Target, an acyl-CoA dehydrogenase from an Actinomycetota bacterium: MGLLAGGRITIGAQGLGIAEGALEYTTNYIKERQQFAKPLAANQGVQFMIADMATKIDAAKMLIYRAAWLKDHQKPHNKEASMAKLFATDVAMEVTTNCVQLLGGYGYCSQYPVERMMRDAKITQIYEGSNQIQRMIIGREVIGRF

Starting design, a 63-residue minibinder: MLKLVKILTIVVRIYYAEPDGQKEILRKLFKELEKEIKKYFKGSKEYEILMSIINRMKRSVFR

This is the structural model for those sequences.
Amino acid sequence: MGLLAGGRITIGAQGLGIAEGALEYTTNYIKERQQFAKPLAANQGVQFMIADMATKIDAAKMLIYRAAWLKDHQKPHNKEASMAKLFATDVAMEVTTNCVQLLGGYGYCSQYPVERMMRDAKITQIYEGSNQIQRMIIGREVIGRF
Amino acid sequence: MLKLVKILTIVVRIYYAEPDGQKEILRKLFKELEKEIKKYFKGSKEYEILMSIINRMKRSVFR
């Protein structure tokens, strides 16, 4: 059981890394890309999208770190590992999707790494127990026996 | 497991970074990776091996 929980935590970390990479690339791009003689970063709607993504990335990081800390201290962590995997891989998918949309005119272009990141984020939702399996684990632990 | 997760996320960020367009980010990421390796492995045999691998990666990226 500990090895299985460790697998979920590391897949969560992979998702987190993908999300962070996508945001790093995108924040640099929006400072350089012009719209009406201003960078995209000057657009308040873009700023709000960046803030939302950064917040969700930090939240995913905290779930992963908590699950990892619990495992290191030999404490129960099955639910927390599932939460970390579920949320981090869902955040990775959401962040990469939003980054592709922000890049607009270069959307699904294979020259942009965010499209590759988006494809890889999808895979993290599937392996080491699909995110539906993670929801089942979390739900059973929260509800308890019945 | 916490040290593994911190190192892994940095490695994943490095893997996806574009060498030609993100050299400054890559320099920062390698510094972060080295800091974590020093923090957890300084004084061990593994430290020297890991730093040798990291230095080879940096030479490849920053030619």

The site is a largely helical surface on which the binder lays its first helix. The binder's N-terminus sits by target Tyr65, Ala68 and Asp72. The helix then crosses target Ala13 and Gly17 and reaches the acidic Glu20, Glu24 and Asp120. All structures and effects on binding come from computational prediction, not measurement.

## Trial 1: The loop after helix 1

E18L/Q22F leaves predicted binding essentially unchanged. Binder Glu18 rests against target Pro113, and binder Gln22 against target Tyr25. Neither hydrophobic replacement keeps a steady contact, which suggests that this loop contributes little. The starting design remains the running best.

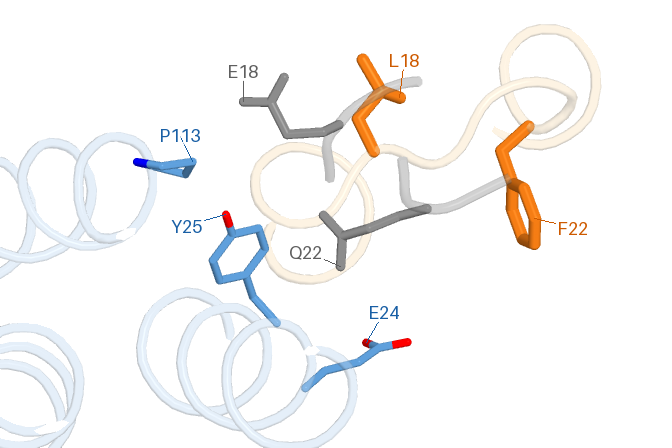
E18L/Q22F near target Tyr25 and Pro113, with old side chains gray, new ones orange and target residues blue. Only one of the repeated predictions is pictured each time, with dashes for its possible hydrogen bonds; some don't hold up in repeat predictions, and the text doesn't count them.

## Trial 2: Two valines

V5L/V12T is predicted to weaken binding sharply. Binder Val5 fits among target Ala13, Ile64 and Tyr65, while binder Val12 covers target Gln14, Gly17 and Ile18. The mutant cannot be placed on the target with confidence, so its contacts offer no explanation. Leucine may crowd the first site, or threonine may be too polar for the second.

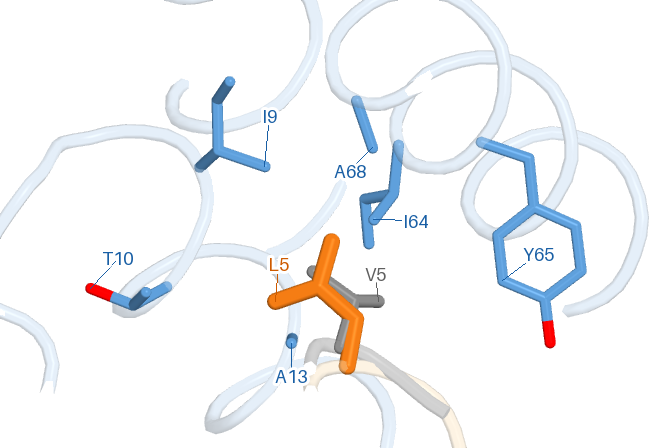
V5L among target Ala13, Ile64 and Tyr65.

## Trial 3: The middle of helix 1

L8I/T9V is predicted to strengthen binding and becomes the running best. Both positions keep their target partners: Thr10 and Ala13 for position 8, Ala13 and Leu16 for position 9. Valine has threonine's shape with a methyl in place of the hydroxyl, which plausibly suits that nonpolar patch, although the two mutations are not separated here.

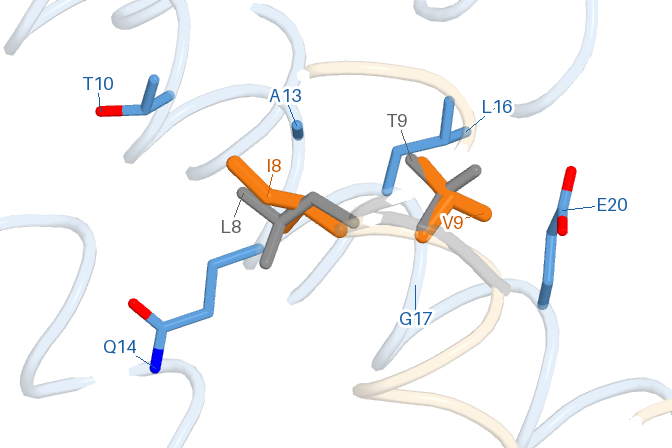
L8I/T9V beside target Thr10, Ala13 and Leu16.

## Trial 4: Positions 2 and 12

With L2K/V12L, predicted binding is about the same, and the running best stands. Binder Lys2 keeps the backbone hydrogen bond to target Asp72 but gives up leucine's packing on Tyr65 and Ala68. Binder Leu12 retains target Gln14 and Gly17 and loses Ile18. New contacts farther along the helix may offset these losses.

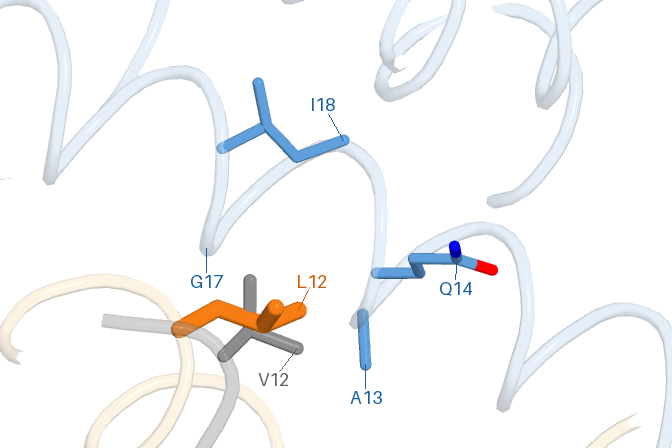
V12L over target Gln14, Gly17 and Ile18.

## Trial 5: Along helix 1

L2A/V12G/R13L/Y16L is expected to be a much weaker binder. Binder Ala2 loses the packing on target Tyr65 and Ala68, and Gly12 only grazes the target. Binder Leu13 cannot form arginine's salt bridges to target Glu20 and Glu24, and Leu16 lacks tyrosine's hydrogen bond to target Asp120. The binder also shifts, and no single loss can be blamed.

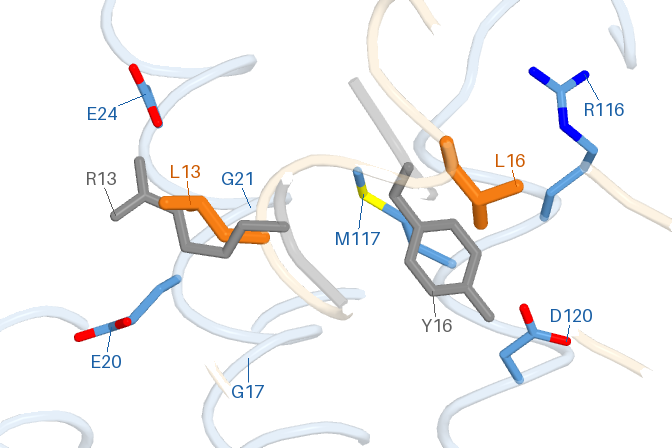
R13L/Y16L facing target Glu20, Glu24 and Asp120.

## Trial 6: Helices 1 and 2

Predicted binding improves with L2M/K6F/R13K/I25L, the new running best. Binder Met2 keeps leucine's contacts, Phe6 takes over lysine's place against target Tyr65, and Lys13 preserves both salt bridges. Binder Leu25 loses isoleucine's contact with target Glu24. Elsewhere, binder Phe41 settles onto target Gly6 and Gly7. That added packing may help, but credit belongs to the set.

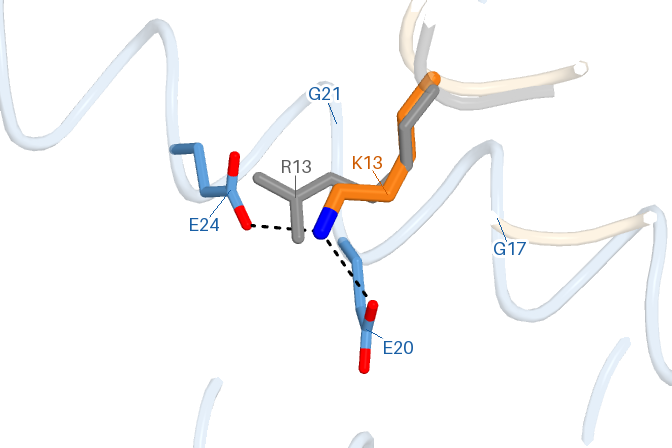
R13K beside target Glu20 and Glu24.

## Trial 7: Positions 8 and 9

I8L/V9T, which reverses trial 3, is predicted to destabilize the complex. Binder Leu8 loses isoleucine's contact with target Gln14. Binder Val9 reaches target Ala13, Leu16 and Gly17, whereas Thr9 touches only Leu16. A hydroxyl probably sits poorly on this nonpolar surface, where it has few hydrogen-bonding partners.

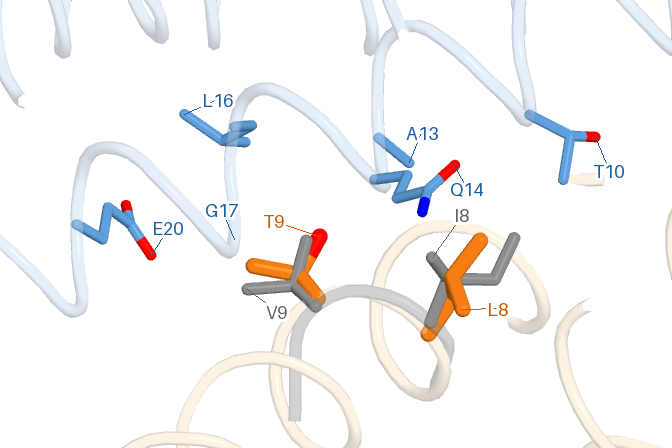
I8L/V9T near target Ala13, Gln14, Leu16 and Gly17.

## Trial 8: Across three helices

Predicted binding is reduced by I8V/F41L/E46F/I49Y. Binder Val8 loses target Thr10, and Leu41 only brushes the Gly6, Gly7 and Thr10 surface that phenylalanine covers. Binder Phe46 packs on target Leu3, Gly7, Thr10 and Ile11 but forfeits glutamate's hydrogen bond to the Leu4 backbone. At position 49, tyrosine exchanges target Glu128 for Tyr127. The new aromatic packing apparently does not repay the losses.

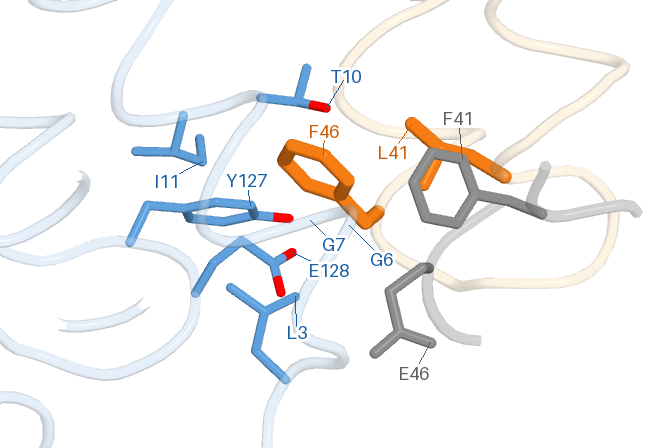
F41L/E46F around target Leu3, Gly6, Gly7 and Thr10.

## Trial 9: Positions 1 and 15

M1K/Y15W is predicted to weaken binding greatly. Binder Met1 nestles among target Gly6, Ile9, Ala68 and Lys71. Lysine keeps all but Gly6, yet brings a positive charge to a largely nonpolar pocket bordered by another lysine, a likely cost. Binder Trp15, like the tyrosine it replaces, hardly meets target Arg116, so contacts reveal little about its role.

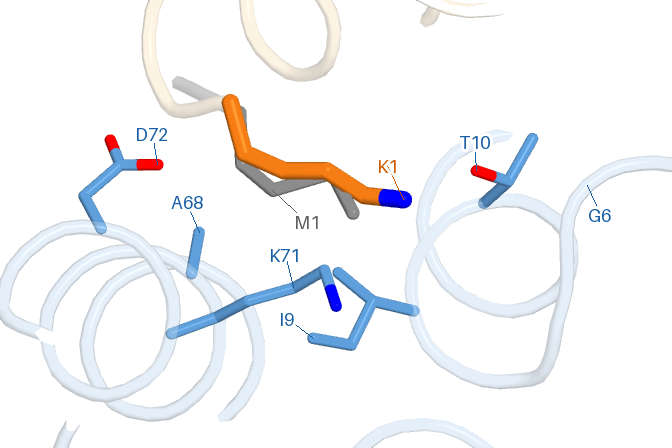
M1K among target Gly6, Ile9, Ala68 and Lys71.

## Trial 10: Positions 2 and 8

M2L/I8L is predicted to stabilize the complex and takes over as the running best. Binder Leu2 adds target Trp69 to methionine's contacts with Tyr65 and Ala68. Binder Leu8 again gives up target Gln14. Since I8L appears both here and in trial 7, V9T is the likelier cause of that earlier loss.

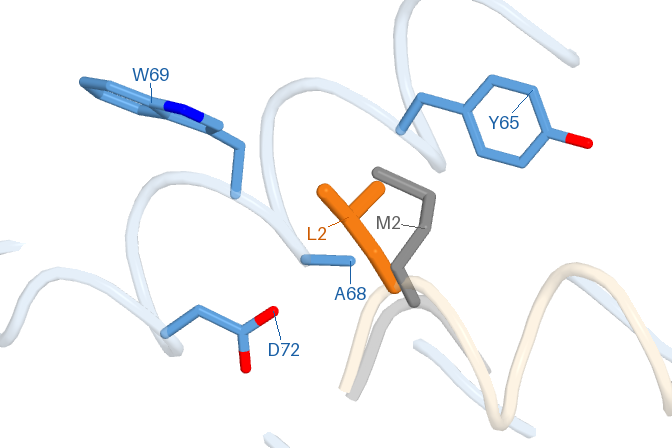
M2L against target Tyr65, Ala68 and Trp69.

## Trial 11: Positions 4 and 17

L4K/A17F greatly reduces predicted binding. Binder Leu4 only skims target Thr10, and lysine makes no steady contact. Binder Ala17 lies against target Gly21 and Glu24, while phenylalanine keeps Gly21 and reaches Tyr25, Pro113 and Met117. However, binder Leu2 loses target Trp69, Val5 loses target Tyr65, and Tyr15 loses a hydrogen bond to target Arg116. The bulky ring may push the helix out of position.

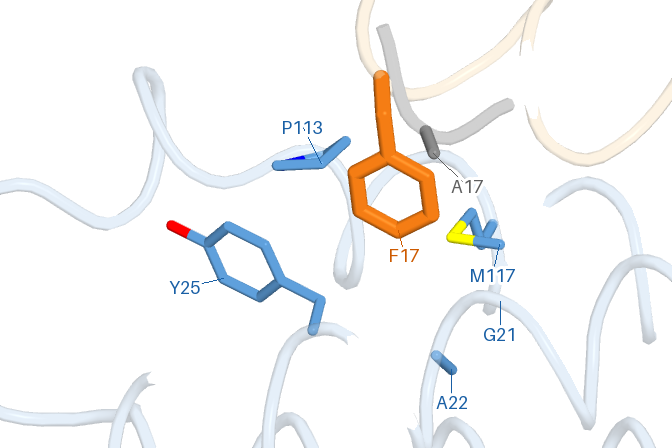
A17F near target Gly21, Tyr25, Pro113 and Met117, with the old binder laid onto the new pose.

## Trial 12: Positions 1 and 50

M1R/L50Q is predicted to destabilize the complex severely. Binder Arg1 loses methionine's packing on target Gly6 and Ile9 and places its charge close to target Lys71, where repulsion is likely. Binder Gln50 scarcely reaches target Thr10, against which leucine packs. Binder Phe41, Ile49 and Ile53 also lose contacts, so either mutation could contribute.

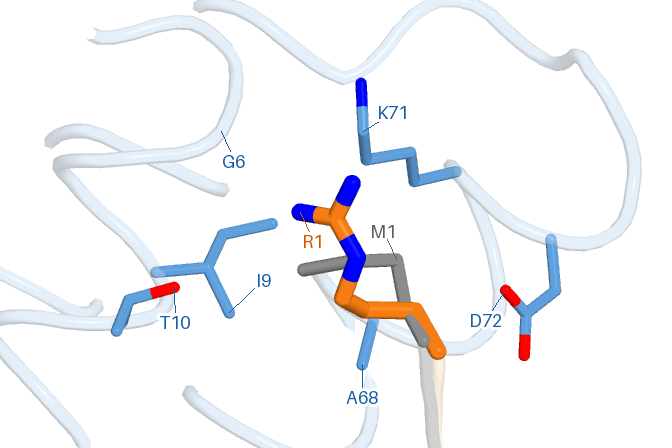
M1R beside target Gly6, Ile9 and Lys71.

## Trial 13: The ends of helices 1 and 2

Y16P/A17R/Y40I/F41M is expected to be a far weaker binder. Binder Pro16 makes a backbone hydrogen bond to target Arg116, but loses tyrosine's packing on Ile18 and hydrogen bond to Asp120. Proline may also distort the helix. Binder Ile40 and Met41 make no steady contact, sacrificing phenylalanine's hold on target Gly6 and Thr10. A new salt bridge from binder Arg17 to target Glu24 evidently cannot compensate.

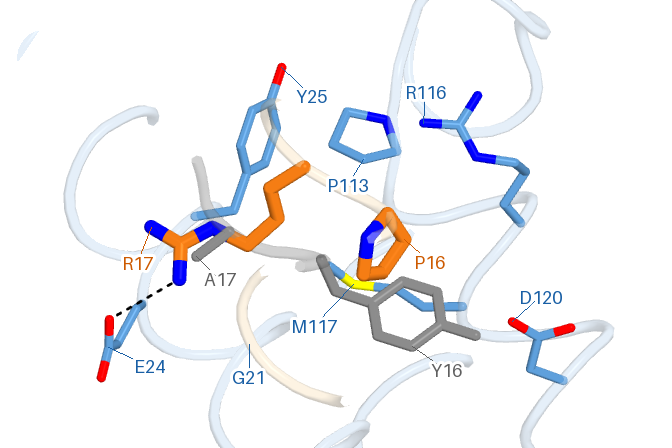
Y16P/A17R near target Glu24, Arg116 and Asp120.

## Trial 14: Positions 1, 6, 12 and 46

M1H/F6D/V12T/E46F is predicted to weaken binding. Binder His1 loses target Ile9 and Ala68, while Asp6 gains a hydrogen bond to target Tyr65, which phenylalanine only grazes. Binder Phe46 again trades the hydrogen bond to target Leu4 for broader packing. Binder Thr12 keeps valine's contacts, hinting that V5L was the more disruptive mutation in trial 2.

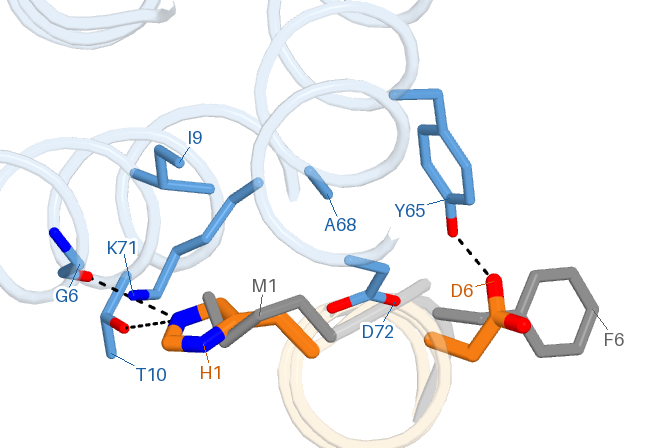
M1H/F6D near target Ile9, Tyr65 and Ala68.

## Trial 15: Positions 1, 4, 13 and 53

Predicted binding falls steeply with M1L/L4V/K13L/I53T. Binder Leu1 loses target Gly6, and Val4 gives up a marginal contact with target Thr10. Binder Leu13 still touches target Glu20 but cannot make lysine's salt bridge to Glu24, echoing trial 5. Binder Thr53 retains little of isoleucine's packing on target Gln14. These losses may add up.

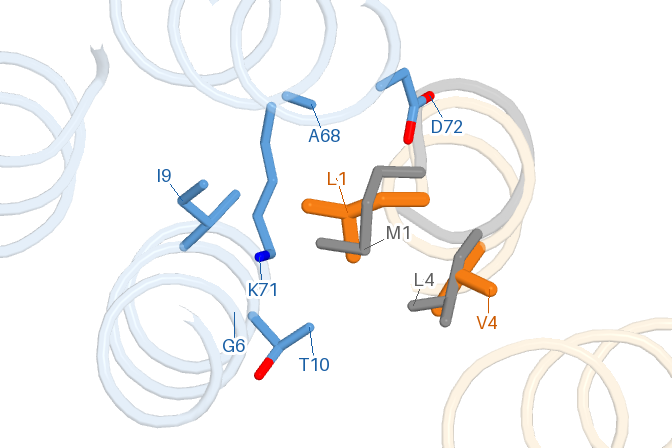
M1L/L4V near target Gly6, Ile9 and Thr10.

## Trial 16: Helix 3

E46K/L50G is expected to be a weaker binder. Binder Lys46 gains a salt bridge to target Glu128 but loses glutamate's packing on Leu3 and hydrogen bond to the Leu4 backbone. Binder Gly50 has no side chain to cover target Thr10, and glycine also tends to loosen helices.

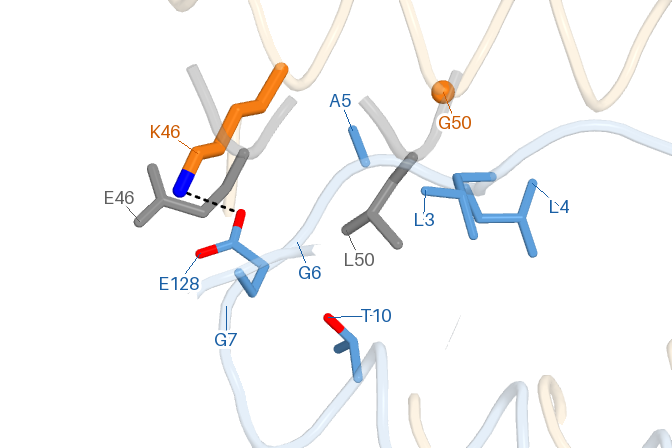
E46K/L50G near target Leu3, Leu4, Thr10 and Glu128.

## What the target wants

The best design overall comes from trial 10: MLKLVFILVIVVKIYYAEPDGQKELLRKLFKELEKEIKKYFKGSKEYEILMSIINRMKRSVFR

It carries K6F/T9V/R13K/I25L, with positions 2 and 8 back at leucine. It has a confidently predicted interface and is expected to be a much stronger binder than the starting design.

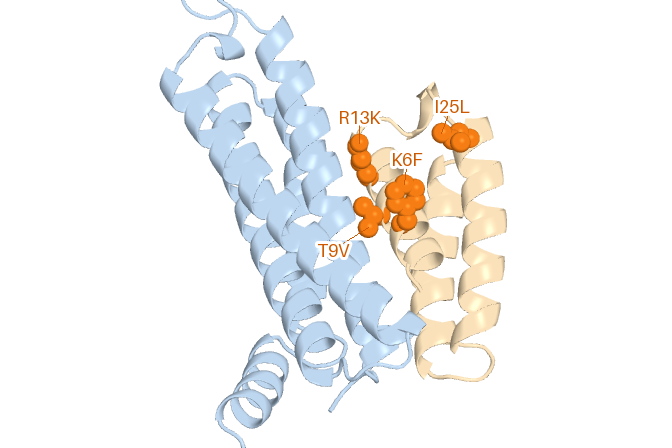
The final complex, with the target pale blue, the binder pale orange and side chains that differ from the start as orange spheres.

Because mutations came in groups, preferences at single positions are inferences. The predictions favor a hydrophobic face on helix 1: Met1 in the pocket by target Ile9 and Ala68, Leu2 and Val5 against target Tyr65, Leu8 and Val9 around target Ala13, and valine or leucine at position 12 over target Gly17. Farther along, they favor lysine or arginine at 13 for target Glu20 and Glu24, Tyr16 to hydrogen-bond with target Asp120, and a small Ala17 against target Gly21.

On the other helices, the predictions favor binder Phe41 over target Gly6 and Thr10, Glu46 as a hydrogen-bond acceptor for the target Leu4 backbone, and hydrophobic Leu50 and Ile53 against target Thr10 and Gln14. They argue against positive charge at position 1, a hydroxyl at 9, extra bulk at 5 or 17, and loss of the charge at 13 or the aromatic rings at 16 and 41.